# A three-helix surface on a DUF4265 domain protein: substitutions at the interface

The target is a DUF4265 domain-containing protein from Mycolicibacterium; the sequence used here may be only one domain of it.

Target sequence: MPDNRIFILEPHPSTRPEGARYLQFKLGIDADGWPPADWESVWAQPDEAFLTYRVLSIPVFVFDIAVGDLVQGKLGPDDDLQFDHKISSGGHSTIRVYMHHELPDSTIAEVRAGVTESGCTYQLTSWDAILAVDIPTENAYERLYSDVLIPQADAGHLTVEKACWTFD

The binder is a 76-residue helical minibinder.

Starting binder sequence: SILERVDKALEKIFGKNKELVKEFKEFASSLSENQKIEFFIDLHFIRKAGFSIKKAAKIVKVFKEKVEKGEISDEN

Folding the sequences together gives this model.
Amino acid sequence: MPDNRIFILEPHPSTRPEGARYLQFKLGIDADGWPPADWESVWAQPDEAFLTYRVLSIPVFVFDIAVGDLVQGKLGPDDDLQFDHKISSGGHSTIRVYMHHELPDSTIAEVRAGVTESGCTYQLTSWDAILAVDIPTENAYERLYSDVLIPQADAGHLTVEKACWTFD
Amino acid sequence: SILERVDKALEKIFGKNKELVKEFKEFASSLSENQKIEFFIDLHFIRKAGFSIKKAAKIVKVFKEKVEKGEISDEN
């Protein structure tokens, strides 16, 4: 049977934080066909108010959302939880770091280690080329920027996308 | 389809070199769905970075070599 099916990117069920559920975002696909998914799910924790959730995992393709954001959900078909709108920022930022496959594995490992050493976190995906990064504070970004992003970008090793930017 | 998106990206990057476009499209058609997505991600960021055709071709050739060595997951 041909699969005309909507492609959904989501974290593996085994990674579910206690009490969390999938929160689904409809992705807008541009004229170039980016991103290569129709929907993306993140883990989200129910908050106090009705159908409100705190984002727990790092979006890979979604824009304007970061870990810690408070969002309003809505129920879709079969009680699927879908994003409606952002209520407030949690103060984190989200970037994506692209590292093309021509790079040595040691360079890729160096970038990943630098993310962690700067105080940021990242989430592995099924695709090695894209690294989704959570940035909890401006100071963490300043360290990441000076220690990793500038020297590696100057060397032509990576490109950065600011998906959600909360600092100044 | 993902293959159509890959083909369009290849034409935008390499369209002045018909031989490379043909080679890379044939290669793309042989990939699993997961591998096509990974290739598309590479191609998307090649375009965003504005790399020269020479650098872009090197990146694609390395990706092709990694697929041939079984280093790019073909899991659905």

The effects described here were worked out by computer, from modelled structures and interface scores, and not by experiment. Whether any of these designs really binds is unknown.

The site on the target combines strand residues (F7, Y98, I130, T159, V160, E161) with loops. One loop, D30 to P36, carries an acidic residue, D32, beside the exposed ring of W34. Others supply H100, H101 and E102, then S126 and W127, and finally G156. It is a largely aromatic surface with acidic spots at its edges. In the starting design, helix 3 of the binder lies across the middle, helix 1 reaches D32 and G33, and helix 4 runs along H100 to E102.

## V62M

V62 sits on helix 4 of the binder, at the edge of the interface, where it rests against the target's E102. The substitution exchanges a short branched side chain for a longer, flexible one, still hydrophobic.

V62M is predicted to be tolerated, with binding essentially unchanged, and the baseline stays as it was. M62 keeps the same contact with E102. The likely reason is that one nonpolar side chain replaces another at a peripheral spot.

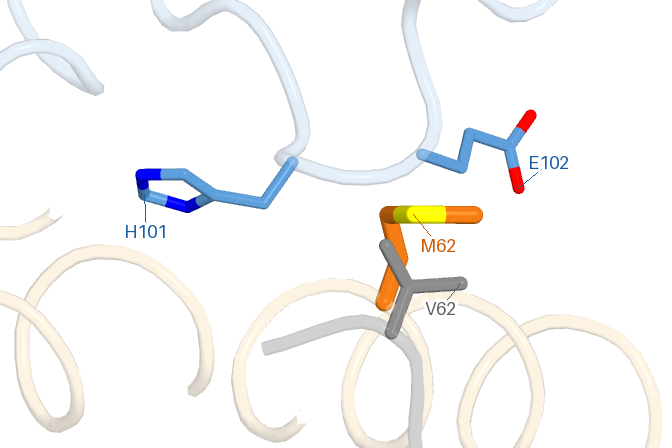
Close-up of V62M near target residues H101 and E102, with the old side chain in gray, the new one in orange and the target in blue. These views use one predicted model apiece and draw its polar contacts as dashes; the text follows the consensus of the predictions, so the two can differ.

## E38Y/V62L

This candidate changes helix 3 and helix 4 together. E38 hydrogen-bonds to the target's H101 and to the backbone of D128 and A129, while also lying against H101 and W127. V62 touches E102.

The pair is predicted to weaken binding, so neither substitution is kept. Y38 now contacts S126 and W127, with a hydrogen bond to the backbone of S126, but the links to H101, D128 and A129 are gone. L62 still meets E102, although nearby contacts from K58 and I59 are lost. The lost hydrogen bonds of E38 probably matter, but the two changes are not separated.

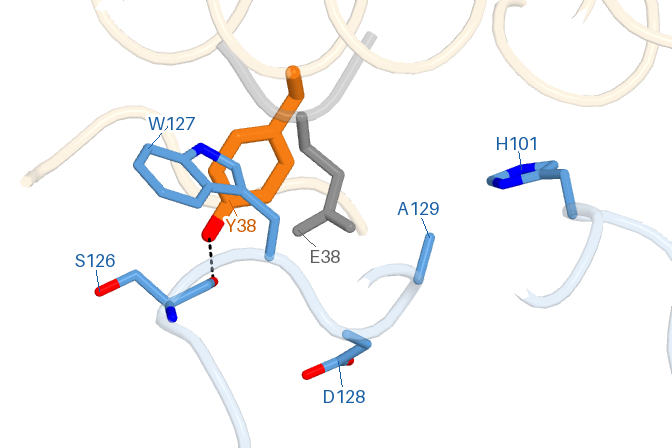
Close-up of E38Y near target residues H101, S126, W127, D128 and A129.

## H44Y/F45R

These neighbors are on helix 3. H44 lies against the target's W34, and F45 packs between W34 and Y98. The candidate puts a larger aromatic ring at 44 and a long, positively charged side chain at 45.

The combination is predicted to be highly damaging, and the baseline is retained. Y44 keeps W34 and adds D32, while R45 touches Y98 and H100 but no longer W34. Farther away, K58 loses its salt bridge with E102. A plausible reason is that a charged side chain is a poor substitute for phenylalanine between two aromatic residues.

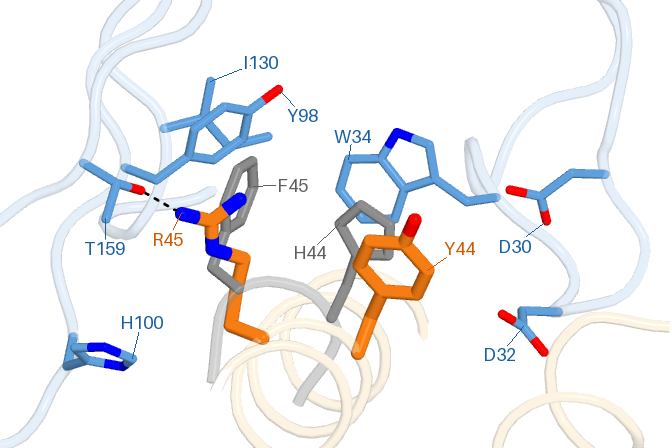
Close-up of H44Y and F45R near target residues D30, D32, W34, Y98, H100, I130 and T159.

## R5M/E38W

R5, on helix 1, packs against the target's I29 and G33 and hydrogen-bonds to the backbone of G33 and P35. E38 again brings its hydrogen bonds to H101, D128 and A129. Both polar side chains are replaced by hydrophobic ones.

Together they are predicted to impair binding, and the baseline does not change. M5 keeps only G33. W38 spreads over T125, S126, W127 and I130, yet makes none of the hydrogen bonds E38 had, and N34 loses its own to W127. The added hydrophobic contact probably does not repay the lost polar ones, though the share of each substitution is unknown.

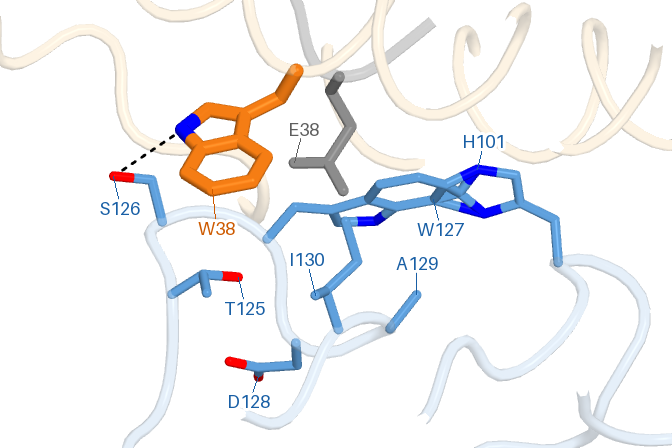
Close-up of E38W near target residues H101, T125, S126, W127, D128, A129 and I130.

## F40E/R47T

F40, on helix 3, covers the target's G33, W34 and P36. R47, farther along the same helix, forms a salt bridge with D32. The candidate places a negative charge at 40 and removes the positive one at 47.

This is predicted to bind far more weakly, and both substitutions are dropped. The model no longer places the binder reliably, so the new side chains have no contacts worth interpreting. Putting a charge on a nonpolar patch while giving up a charge that complements D32 is a likely cause, but the two effects cannot be divided.

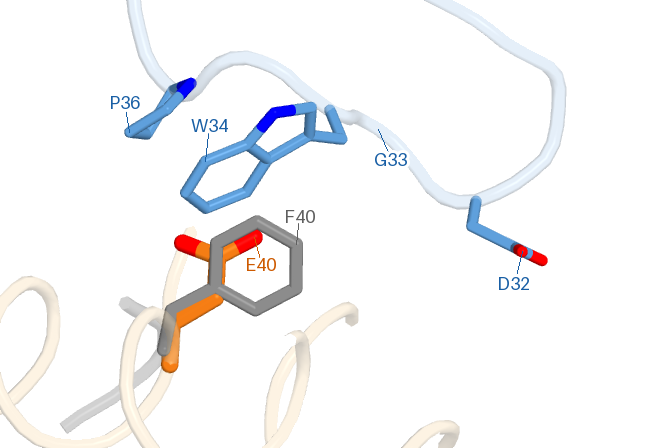
Close-up of F40E near target residues D32, G33, W34 and P36.

## R5F/I46M

Position 5 on helix 1 is revisited, this time with an aromatic ring in place of the arginine that contacts I29, G33 and the backbone of G33 and P35. I46, on helix 3, has no steady contact with the target.

The pair is predicted to be advantageous, and both substitutions are carried into the new baseline. F5 sits against D32 and G33 without R5's hydrogen bonds, and M46 remains clear of the target. The contacts alone do not explain the gain, and it cannot be assigned to either substitution.

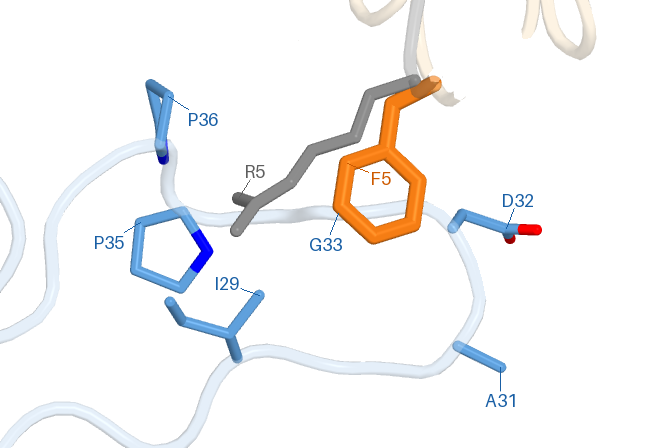
Close-up of R5F near target residues I29, A31, D32, G33, P35 and P36.

## D42A/H44Q/R47K

All three residues are on helix 3. D42 hydrogen-bonds to the target's H101 and lies against it, H44 rests on W34, and R47 pairs with D32. The candidate removes the acid at 42, puts an amide at 44 and keeps the positive charge at 47.

It is predicted to be severely harmful, leaving the baseline in place. K47 preserves the salt bridge and Q44 still contacts W34, whereas A42 has only a marginal touch on H101. The loss of the hydrogen bond at 42 is the clearest change and a probable contributor, though no single substitution is tested alone.

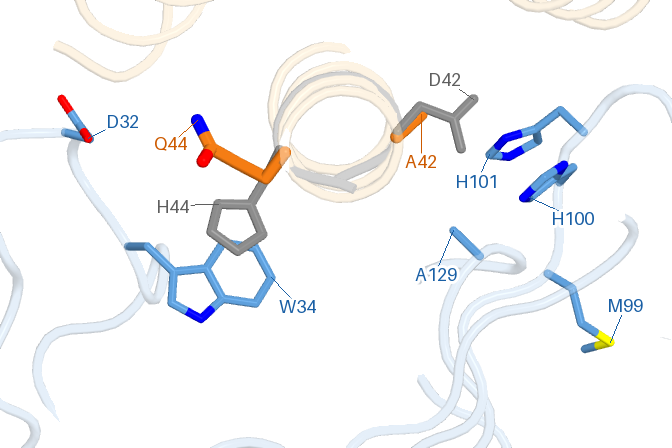
Close-up of D42A and H44Q near target residues D32, W34, M99, H100, H101 and A129.

## I37S

I37 lies on helix 3, in a hydrophobic pocket formed by the target's F7, P36 and W127. Serine is smaller and polar.

This single substitution is predicted to weaken binding greatly, and isoleucine stays. S37 touches only W127; F7 and P36 lose their partner. The simplest inference is that a small polar side chain cannot fill a space lined by nonpolar groups.

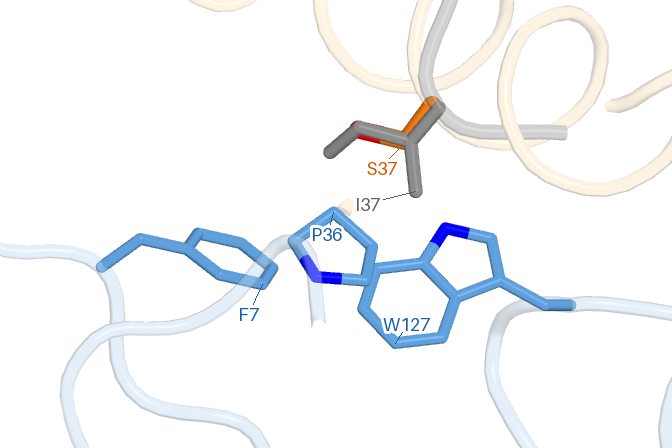
Close-up of I37S near target residues F7, P36 and W127.

## F51M

F51 sits in the loop between helices 3 and 4 and packs against the target's H100. Methionine keeps the hydrophobic character and much of the reach, but not the ring.

The change is predicted to be harmless, neither gaining nor losing noticeably, and F51 remains in the baseline. M51 makes the same contact with H100, which suggests that a long nonpolar side chain is enough here.

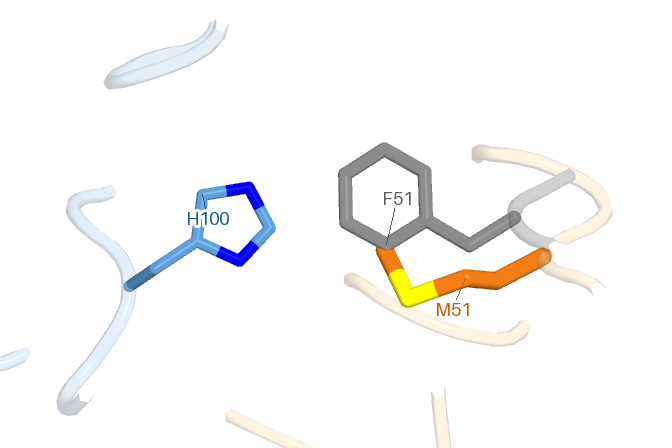
Close-up of F51M near target residue H100.

## N34F/E38S/I53E

N34 and E38 are on helix 3, at the W127 end of the interface. N34 hydrogen-bonds to W127; E38 contacts H101, W127 and the backbone of D128 and A129. I53, on helix 4, has no steady contact with the target. The candidate brings in an aromatic ring, a small hydroxyl and a surface charge.

The trio is predicted to improve binding, and all three substitutions join the baseline. F34 packs against F7, S126 and W127, S38 hydrogen-bonds to W127, and E53 stays away from the target. Elsewhere, D42 gains a hydrogen bond to Y98. The new aromatic contact at 34 is a reasonable explanation, but the trio is not dissected.

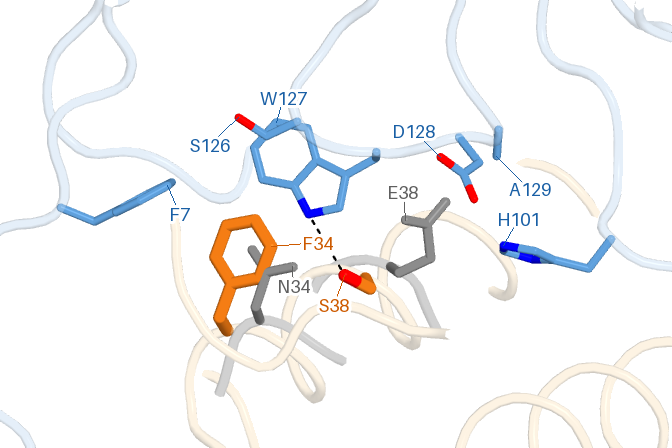
Close-up of N34F and E38S near target residues F7, H101, S126, W127, D128 and A129.

## D42E

In the current baseline, D42 on helix 3 hydrogen-bonds to the target's Y98 and H101. Glutamate keeps the negative charge and is one carbon longer.

On its own, D42E is predicted to strengthen binding, and E42 enters the baseline. It hydrogen-bonds to Y98, H100 and the backbone of H101, and packs against all three residues. This comes despite the loss of salt bridges from R47 to D32 and from K58 to E102. The extra length probably lets the same acid reach more partners.

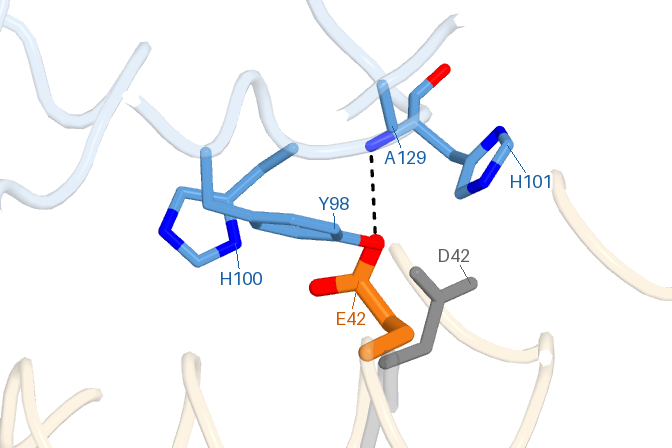
Close-up of D42E near target residues Y98, H100, H101 and A129.

## S38W/E42Y

Both positions are on helix 3 and were recently changed. S38 hydrogen-bonds to the target's W127, and E42 holds Y98, H100 and H101. The candidate puts a large aromatic side chain at each.

It is predicted to bind much more weakly, so S38 and E42 stay. W38 packs against W127 and I130, and Y42 against H101 and A129, but the hydrogen bonds of both old residues disappear. Losing the acid at 42 is a likely factor, with the contribution of W38 unresolved.

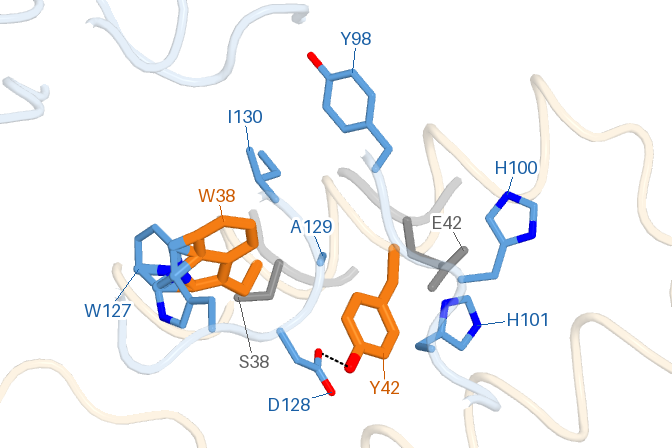
Close-up of S38W and E42Y near target residues Y98, H100, H101, W127, D128, A129 and I130.

## F5N/H44I/F63N

This candidate touches three helices. F5 on helix 1 contacts D32 and G33, H44 on helix 3 lies on W34, and F63 on helix 4 packs against H101. Two aromatic rings become amides, and the histidine becomes a branched aliphatic.

The set is predicted to be strongly damaging, and none of it is kept. The modelled placement on the target becomes unreliable, so no new contacts can be read. Removing two hydrophobic rings at once may be responsible, but the result does not say which position matters most.

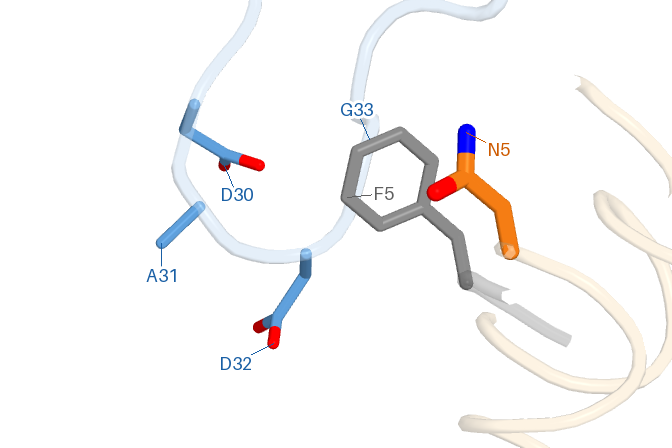
Close-up of F5N near target residues D30, A31, D32 and G33.

## F45L

F45, near the middle of helix 3, now touches the target's W34, Y98, T159 and E161. Leucine is also hydrophobic, but smaller and without a ring.

This lone substitution is predicted to impair binding severely, and phenylalanine is retained. L45 holds on to Y98 alone, and E42 loses its hydrogen bonds to H100 and to the backbone of H101. Leucine is probably too small to span the surface that the ring covers.

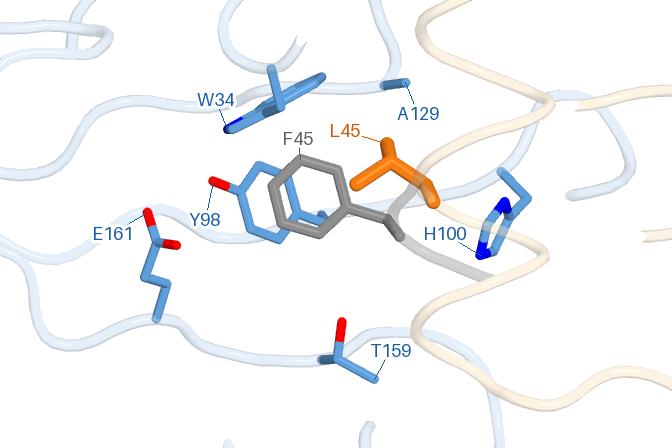
Close-up of F45L near target residues W34, Y98, H100, A129, T159 and E161.

## F51V/F63V

F51, in the loop, packs against H100 and G156 of the target, and F63, on helix 4, against H101. Both rings are cut back to short branched side chains.

The double substitution is predicted to be harmful, and the baseline keeps both phenylalanines. V63 still meets H101, but V51 has no steady partner, and K55 loses its salt bridge with E102. Valine at 51 is likely too short to reach H100, though the effect of V63 is not separated.

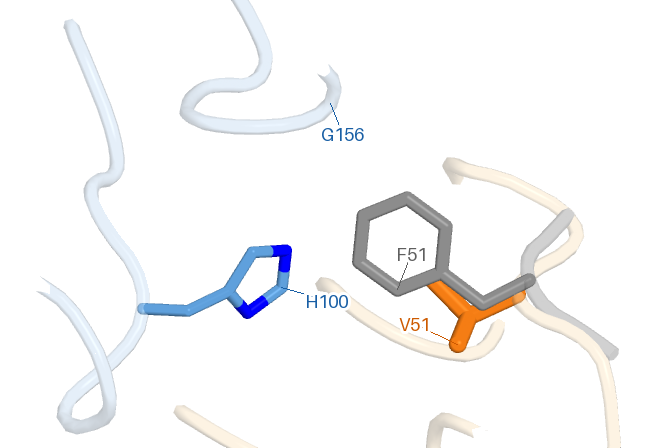
Close-up of F51V near target residues H100 and G156.

## F40N

F40 on helix 3 still covers the target's G33, W34 and P36. Asparagine is smaller and polar, but uncharged.

By itself, F40N is predicted to weaken binding, and F40 stays. N40 has only slight contact with those three residues. R47 regains its salt bridge with D32, which evidently does not compensate. A small polar side chain probably leaves this nonpolar patch poorly covered.

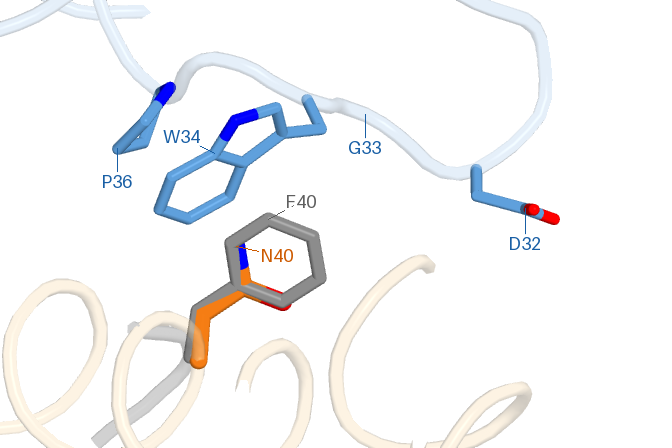
Close-up of F40N near target residues D32, G33, W34 and P36.

## The resulting design

The best design overall is the baseline after D42E. It carries R5F, N34F, E38S, D42E, I46M and I53E, and is predicted to bind far more tightly than the starting design.

Final binder sequence: SILEFVDKALEKIFGKNKELVKEFKEFASSLSEFQKISFFIELHFMRKAGFSEKKAAKIVKVFKEKVEKGEISDEN

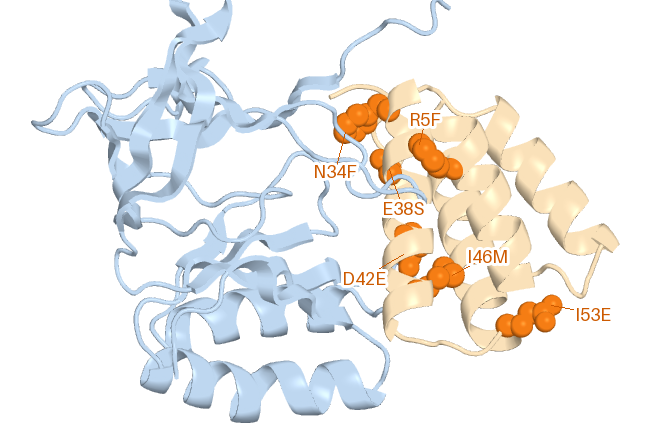
The whole final complex, with the target in pale blue, the binder in pale orange and the side chains that differ from the start as orange spheres.

## What this target wants from a binder

The predictions favor a helix 3 that presents hydrophobic side chains to the aromatic center of the site. Position 37 needs a nonpolar side chain for F7, P36 and W127; serine alone is costly. Position 40 wants a large hydrophobic one over G33, W34 and P36, since asparagine alone weakens the prediction and a charge appears in a failed pair. Position 45 wants phenylalanine itself: leucine alone falls far short, and arginine fares badly in combination.

Position 42 calls for an acid, preferably glutamate, to engage Y98, H100 and H101. Alanine and tyrosine there appear only in losing combinations. At 34, phenylalanine against W127 looks favorable, and at 38 a small serine is accepted, while tyrosine and tryptophan occur only in weaker candidates. These readings remain provisional because the changes came in groups, as does the apparent preference for phenylalanine at 5.

Around the edges, the demands are looser. Position 51 needs nonpolar reach toward H100, which methionine also supplies, and 62 accepts valine or methionine. A positive charge at 47 can pair with D32, but the best design does without that salt bridge. What to avoid, above all, is placing small or polar side chains where helix 3 covers the target's nonpolar surface, or giving up the acid at 42 for extra bulk.